# Designing a minibinder against a CdiI immunity protein

The target is a protein from Acidobacteriota, annotated as containing a CdiI immunity domain, and the sequence used here may be just one domain of it.

Its binding site includes an acidic stretch (D38, E39, E43, E45), an aromatic pair (W71, F72) and a loop running through I29, I31 and F33. Positive charge comes from R4 and R5 near the N-terminus.

Target sequence: MLKRRAAVKKRYGRFFDQVSEILFRNDPIGINFEDNTDEYEPEVETILPRLSECNSHEDVLLVVHEEFRKWFNGDAGPRTNYTRISQEIWDAWQRSELKSKTWQ

Starting binder: SEELLEQLRRMGASVSVVGDEFAVFAPMRNPNARPELELPPDVEFQVRRGNGKARILLPAEDANEEVLRRIVDFVRRL

Here is the predicted structure of the unmutated complex.
């Protein structure tokens, strides 16, 4: 595991796994195979640090799509493919204790 | 090498550097073919396949000329 990904996993704890599961279940790129649930951990790594800047589901949608564009370029597809994903992440973020903490 | 990156793009692959990772996302011509990517033993890498595509991930600092050649040869065999 790359050093940065391990640090993000440690910082966000269970929330990292929750977002990883959301991405795996929705599989926006279509690259899941067998039962390998860690397919999208690179994307989780770059999404989570940006959630503290989000004030709405729409902010999360932009962040998620931007990060997927960075990883997959045109294969990420249109922003609208990420509406459900971003809503699920936003809902989980709002319920998490992490939103109420200052991460500096 | 810009030439090797251009070869990847001409084969339909997208190439990106995000954070400290180098990523190649490439189409597969034959989804039943199972070519193997072999890189030097000190390079930690991942290859994932699904839906007619393959993704290769490795540390950006390890994406040198030799590694890129092996990736180009691998993508050509997909």
């Amino acid at each position: 595991m790359l050093k940065r990904r391990a640090a993000v996993k440690k910082r966000y704890g269970r929330f990292f796994d929750q977002v990883s599961e959301i991405l795996f279940r929705n599989d926006p790129i279509g690259i899941n195979f067998e039962d390998n649930t860690d397919e999208y951990e690179p994307e989780v790594e770059t999404i989570l640090p940006r959630l503290s800047e989000c004030n709405s589901h729409e902010d999360v949608l932009l962040v998620v799509h931007e990060e997927f564009r960075k990883w997959f370029n045109g294969d990420a597809g249109p922003r609208t493919n990420y509406t459900r994903i971003s809503q699920e992440i936003w809902d989980a973020w709002q319920r998490s204790e992490l939103k109420s903490k200052t991460w500096q | 090498s810009e030439e090797l990156l251009e070869q990847l793009r001409r084969m339909g692959a997208s190439v990106s550097v995000v954070g400290d990772e180098f990523a190649v996302f490439a189409p597969m011509r034959n989804p039943n073919a199972r070519p193997e990517l072999e890189l030097p033993p000190d390079v930690e890498f991942q290859v994932r396949r699904g839906n007619g595509k393959a993704r290769i991930l490795l540390p950006a600092e390890d994406a040198n000329e030799e590694v890129l050649r092996r990736i180009v040869d691998f993508v050509r065999r997909l």

The 78-residue binder meets this site with four strands and their loops. Each round tries one or two swaps on the working design, the best version so far. All structures and binding changes here are a model's predictions, not measurements.

## The loop at 19 and 20, and the face of the sheet

Round 1 makes G19E and Q46R, and the modelled interface improves. Neither original residue has a steady target contact. E19, in a binder loop, now rests against target R4 and T46 and forms a salt bridge with R4. On strand 3, R46 pairs with target D38 and hydrogen-bonds to its backbone, while binder R55 gains a bridge to target E39. Both new charges meet their opposites, so either or both could be responsible. The two swaps enter the working design.

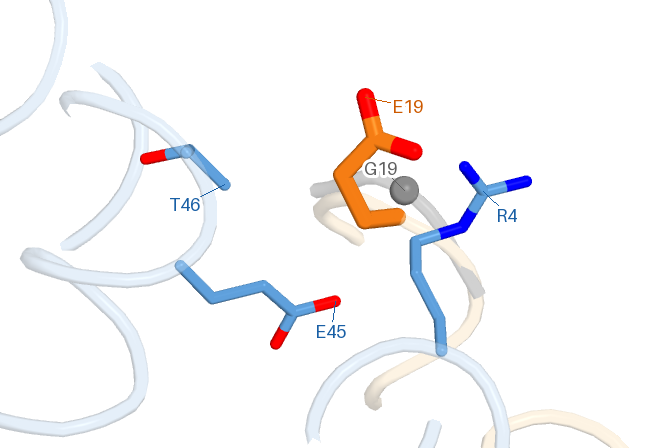
G19E beside target R4, E45 and T46, with the old residue gray, the new one orange and target residues blue. Dashes in these pictures mark polar contacts in a single prediction; the text goes by what most predictions agree on, which may be fewer bonds.

Round 2 tries D20R, and predicted affinity holds level. Neither side chain at this loop position keeps a steady hold on the target, which probably explains why reversing the charge matters so little. D20 stays.

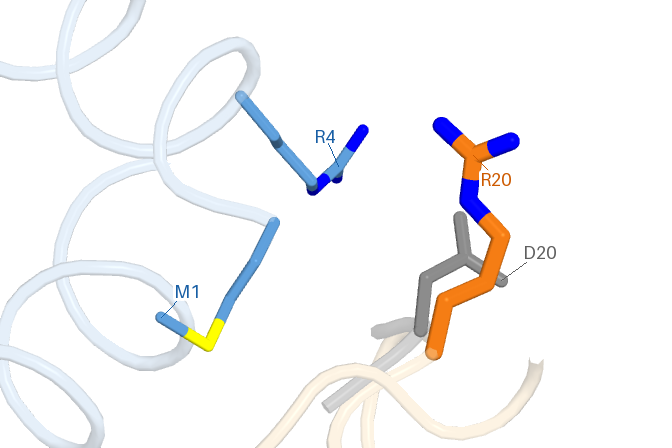
D20R with target M1 and R4.

In round 3, E19R and F25Y together are predicted to weaken binding sharply. R19 still lies against target R4 and T46, but a salt bridge has become a meeting of two positive charges. Y25, on strand 2, touches the same target residues as F25: I29, I31, F72 and D75. Repulsion is a plausible cause, though this round cannot separate the swaps. Both are dropped.

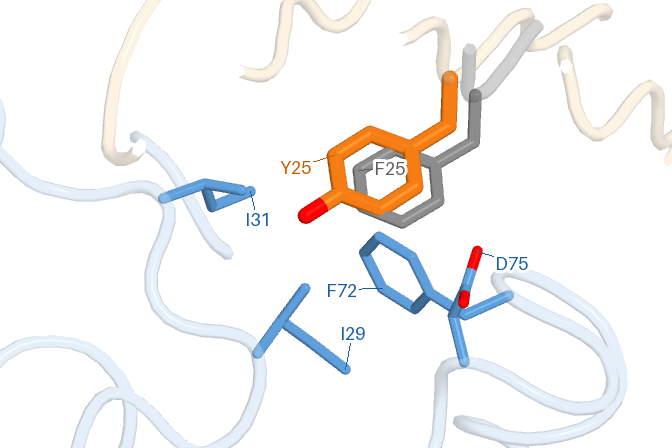
F25Y among target I29, I31, F72 and D75.

## Helix 1 and the sheet near the target's I31 loop

Round 4 tests E6Q, and the modelled interface is essentially unchanged. This position on the binder's first helix has no lasting target contact before or after, so its charge appears unimportant. E6 remains.

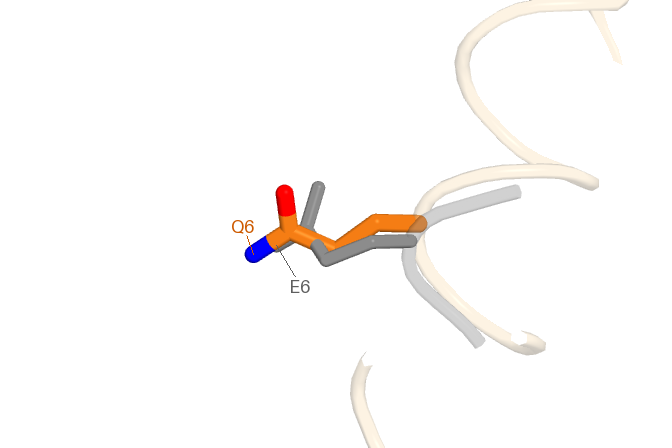
E6Q, with no target residue near enough to draw.

With R49Y in round 5, the binder is about as likely to bind as before, by the model. R49, on strand 3, only grazes target I31, and tyrosine grazes I31 and F33. Binder R46 adds a hydrogen bond to the backbone of target E39, with no evident benefit. The swap is not kept.

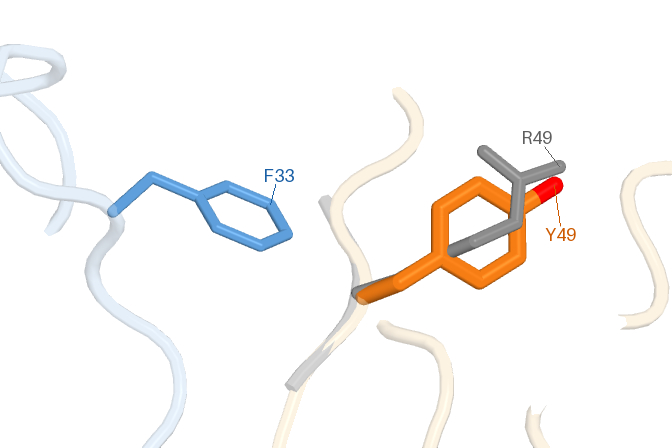
R49Y next to target F33.

Round 6 makes F25Y alone, and predicted affinity decreases. The ring's neighbours are again the same, so the likely trouble is the added hydroxyl, a polar group in the greasy patch of target I29, I31 and F72. The loss is smaller than in round 3, suggesting that E19R did harm of its own there. F25 stays.

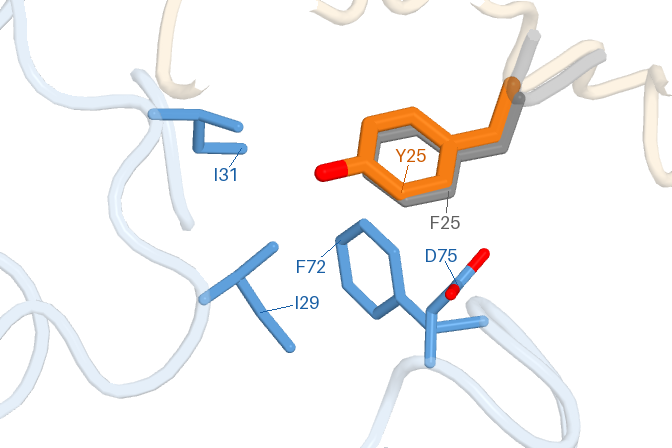
F25Y against target I29, I31, F72 and D75.

Round 7 brings R49M, and the modelled interface improves greatly. Methionine merely brushes target F33, and most of the change lies elsewhere. Binder R46 moves from target D38 to E39, gaining a salt bridge and a backbone hydrogen bond. Binder N51 trades packing on target G30 for a hydrogen bond to its backbone, and binder K53 loses its bridge to target D75.

Tyrosine also removed the charge at 49, so that alone cannot explain the gain. A flexible, nonpolar side chain may let its neighbours settle better, but its own contacts say little. M49 joins the working design.

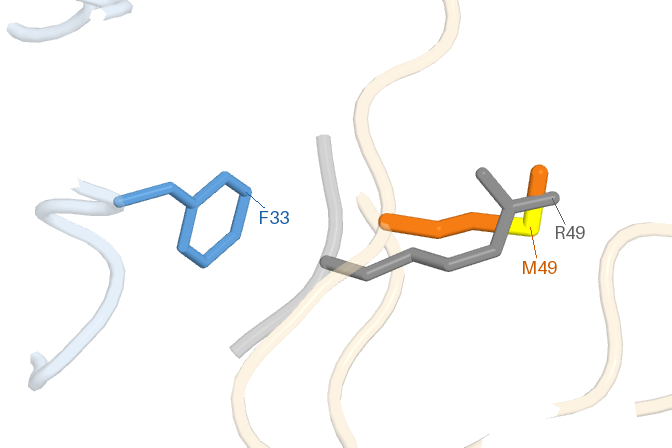
R49M next to target F33.

## Around the target's W71

Round 8 pairs F45L with L57F, and predicted affinity falls steeply. Binder loop position 45 has no steady target contact either way. On strand 4, F57 presses on target P42 and W71, which L57 only skims, and binder S14 gains hydrogen bonds to target F72 and D75. However, binder R46 loses its hold on target E39 and ends up near the like-charged target R5. That shift may outweigh the added contacts. Neither swap is kept.

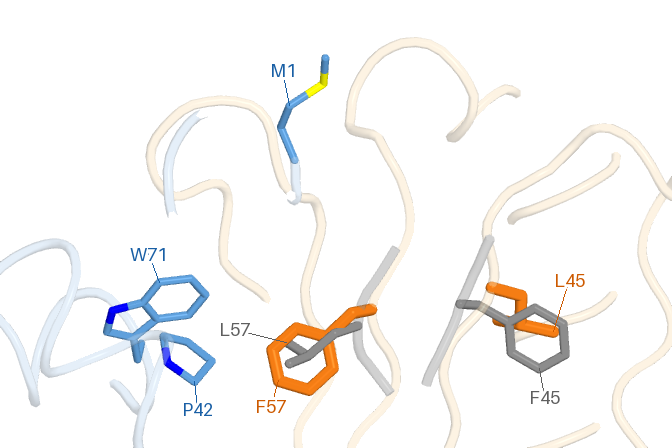
L57F and F45L with target M1, P42 and W71.

Round 9 combines S16E with F45L, and the modelled interface deteriorates. On strand 1, S16 hydrogen-bonds to the backbone of target W71, whereas the longer glutamate bonds to target N73 instead. L45 still makes no steady contact, yet binder R46 again leaves target E39 for the vicinity of R5. The repeat hints that F45 helps position its neighbour, although F45L is not isolated in either round. Both swaps are discarded.

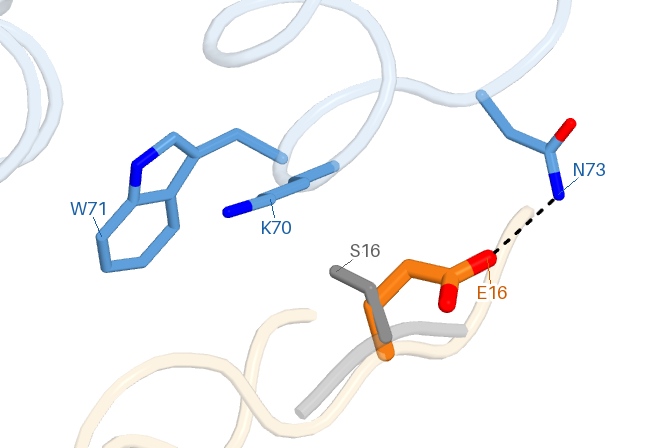
S16E near target K70, W71 and N73.

S16Y, in round 10, makes the design much less likely to bind, by the model. Y16 retains a hydrogen bond to the backbone of target W71 and adds packing against that residue. But binder A23 loses its own contact with W71, and binder E19 rearranges, no longer lying against target R4 and gaining a bridge to target K70. Together with round 9, this suggests a tight spot where larger side chains disturb the fit. S16 stays.

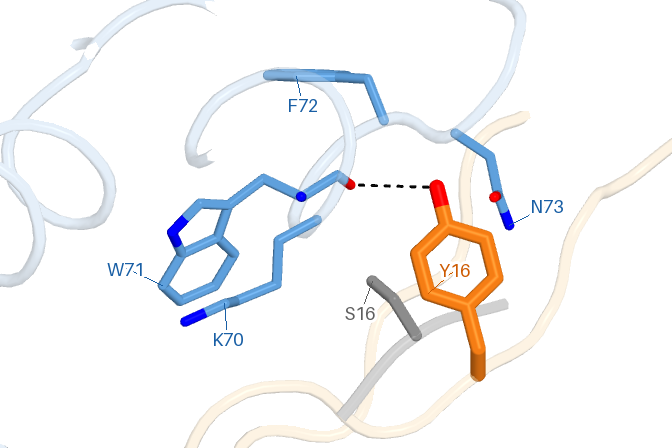
S16Y with target K70, W71, F72 and N73.

## Charged and polar contacts across the sheet

Round 11 tries E21N and R48T, which are predicted to weaken binding. E21, on strand 2, touches target M1, L2 and W71 and pairs with R5, despite sitting near the acidic E45. Asparagine keeps only the W71 contact. On strand 3, R48 lies against target N36 and bridges both D38 and E39, while threonine touches and hydrogen-bonds to E39 alone. Short, neutral side chains seem poor substitutes for these charge pairs, though the blame cannot be divided. The working design is unchanged.

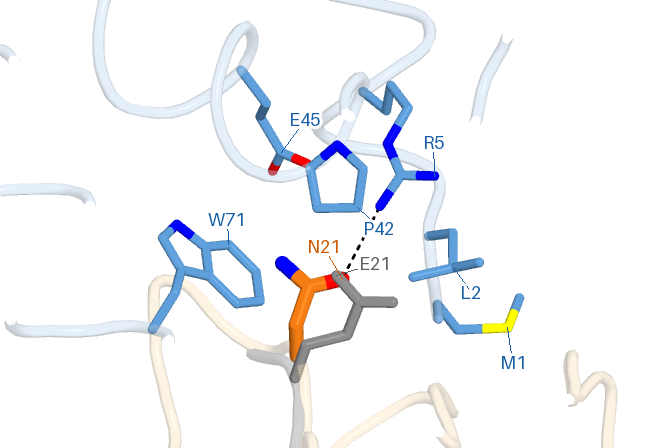
E21N with target M1, L2, R5, P42, E45 and W71.

In round 12, E21W and R55N cause a large drop in predicted affinity. W21 touches target M1 and W71 and hydrogen-bonds to E45, but cannot form the salt bridge with R5. R55, on strand 4, bridges target E39 and E43, bonds to the E39 backbone and lies against F72. Asparagine hardly reaches F72. Binder R46 and R48 lose their salt bridges too, so the charge network around target E39 seems to unravel. Both swaps are dropped.

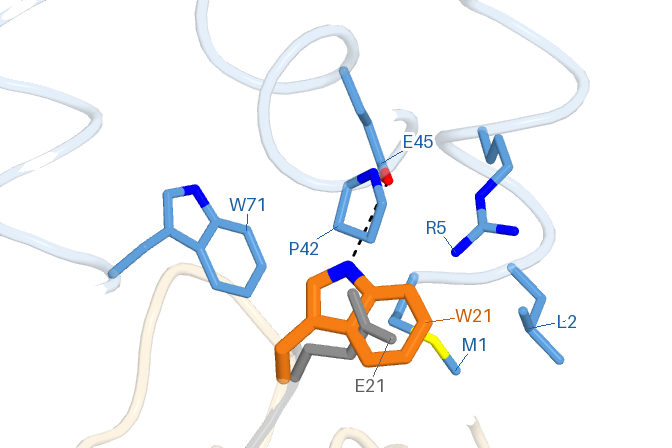
E21W with target M1, L2, R5, P42, E45 and W71.

Round 13 makes the single swap R48E, and the modelled interface deteriorates markedly. Where arginine paired with target D38 and E39, glutamate puts a negative charge against E39. Binder R46 and R55 also lose their bridges to E39, with R46 turning to D38. Repulsion in the middle of this acidic patch probably upsets all three positions. R48 stays.

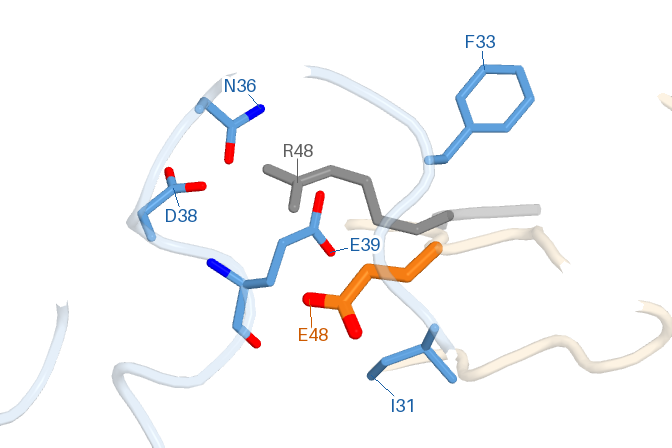
R48E with target I31, F33, N36, D38 and E39.

After F45W and N51Q in round 14, the design is less likely to bind, by the model. W45, like F45, has no steady target contact. In its loop, binder N51 bonds to the backbone of target G30 and rests on F33. Glutamine instead touches G30 and hydrogen-bonds to target D27 and N32. The contacts do not clearly explain the decline, and neither swap goes forward.

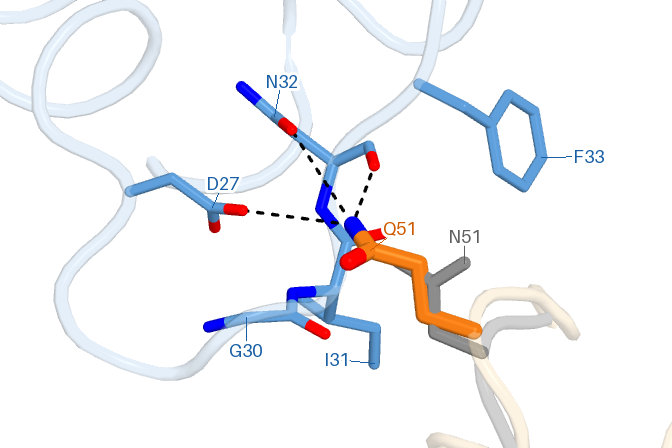
N51Q with target D27, G30, I31, N32 and F33.

Round 15 tests R48M with K53S, and predicted affinity decreases substantially. M48 lies against target F33 and E39 but has no charge to offer the acids. K53, on strand 4, bonds to the backbone of target I29 and rests on I31, and the short serine gives up both for a faint touch on F33. As in round 13, binder R46 and R55 lose their bridges to target E39. Either swap could contribute, and both are set aside.

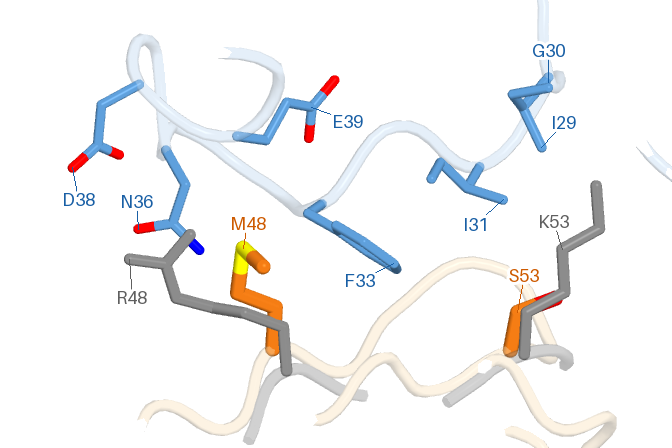
R48M and K53S with target I29, G30, I31, F33, N36, D38 and E39.

Round 16 introduces E21F and R55F, and the binder becomes far less likely to bind, by the model. The complex cannot be placed with confidence, so there are no new contacts to interpret. The rings remove the charges that paired with target R5, E39 and E43, a plausible cause that agrees with round 12. E21 and R55 remain.

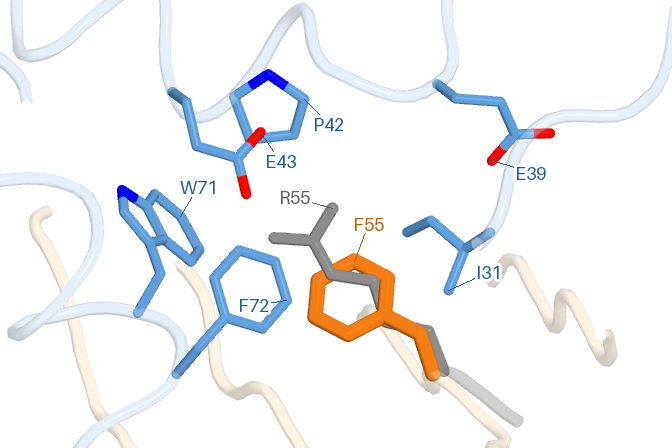
R55F with target I31, E39, P42, E43, W71 and F72.

## Strand 1 and the edges of the interface

In round 17, S14L and R46V are predicted to weaken binding considerably. On strand 1, leucine adds target F72 to the N73 contact that serine makes. V46 gives up the salt bridge and backbone bond to target E39 and only brushes M1. Binder R55 also loses its E39 bridge, and binder K53 its bond to target I29. Losing the arginine looks costly, but the leucine may share the blame. Neither is kept.

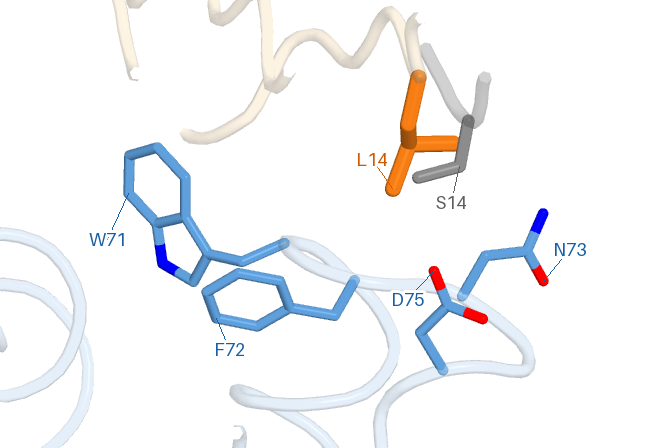
S14L with target W71, F72, N73 and D75.

Round 18 makes L5A and E44L, and predicted affinity increases. Binder position 5, in helix 1, has no steady target contact as either residue. Loop residue E44 just grazes target M1, and leucine loses even that. Elsewhere, binder S14 gains hydrogen bonds to target D75 and the backbone of F72. The benefit seems indirect, perhaps a subtle change in how the binder sits, and cannot be assigned to either swap. Both enter the working design.

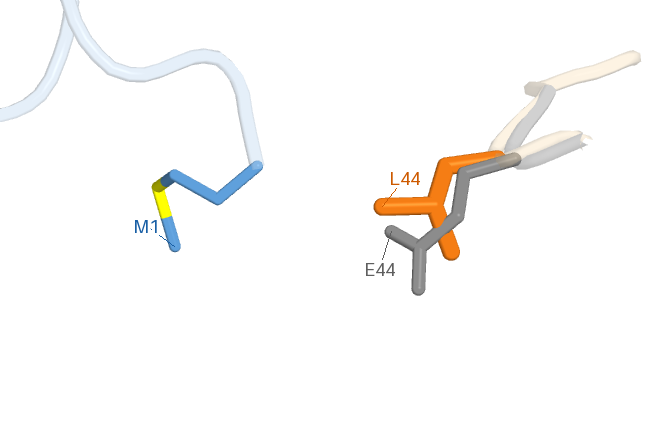
E44L near target M1.

Round 19 pairs S14A with A23E, and the modelled interface deteriorates severely, leaving no reliable docked arrangement. Alanine lacks the hydroxyl that serine can offer to target F72 and D75. On strand 2, glutamate places a larger, charged group where A23 sits against target W71. Either change could be disruptive, and both are dropped.

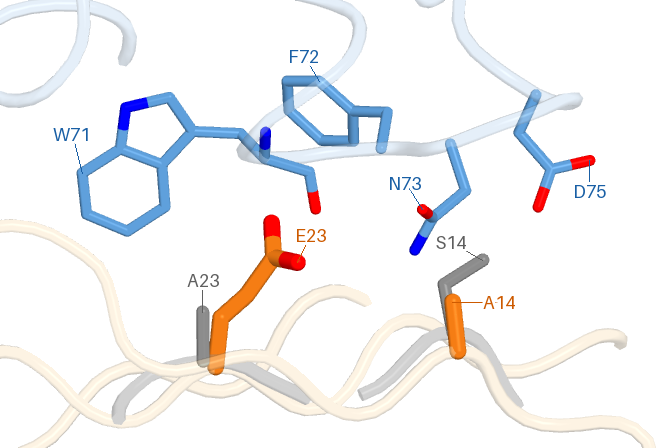
S14A and A23E with target W71, F72, N73 and D75.

## What this target wants from a binder

The best design is the working design from round 18, carrying L5A, G19E, E44L, Q46R and R49M. Its interface is modelled with confidence, and it is predicted to bind much more strongly than the starting binder.

Final binder: SEELAEQLRRMGASVSVVEDEFAVFAPMRNPNARPELELPPDVLFRVRMGNGKARILLPAEDANEEVLRRIVDFVRRL

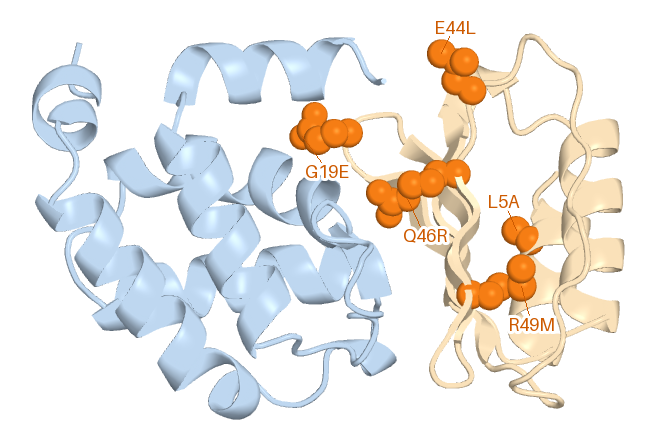
The final complex, with the target pale blue, the binder pale orange and the side chains that differ from the start as orange spheres.

The predictions favor matched charges. Binder arginines at 46, 48 and 55 converge on target E39, with R48 also reaching D38 and R55 reaching E43. Binder glutamates at 19 and 21 pair with target R4 and R5. Every variant that removes one of these charges fares worse in the model, although only R48E does so as a lone swap.

Around target W71 and F72, the model favors small binder residues: serines at 14 and 16 for hydrogen bonding, and A23 alongside V18 for close packing. Binder F25 suits the hydrophobic patch at target I29 and I31, while binder N51 and K53 bond to that loop's backbone. Methionine is preferred at binder position 49 despite its slight contact, and F45 is probably worth preserving.

The predictions argue against an acid at binder position 48, a hydroxyl on the ring at 25, bulk at 16 and probably a positive charge at 19. They also warn against adding contacts at the expense of the arginine network around target E39.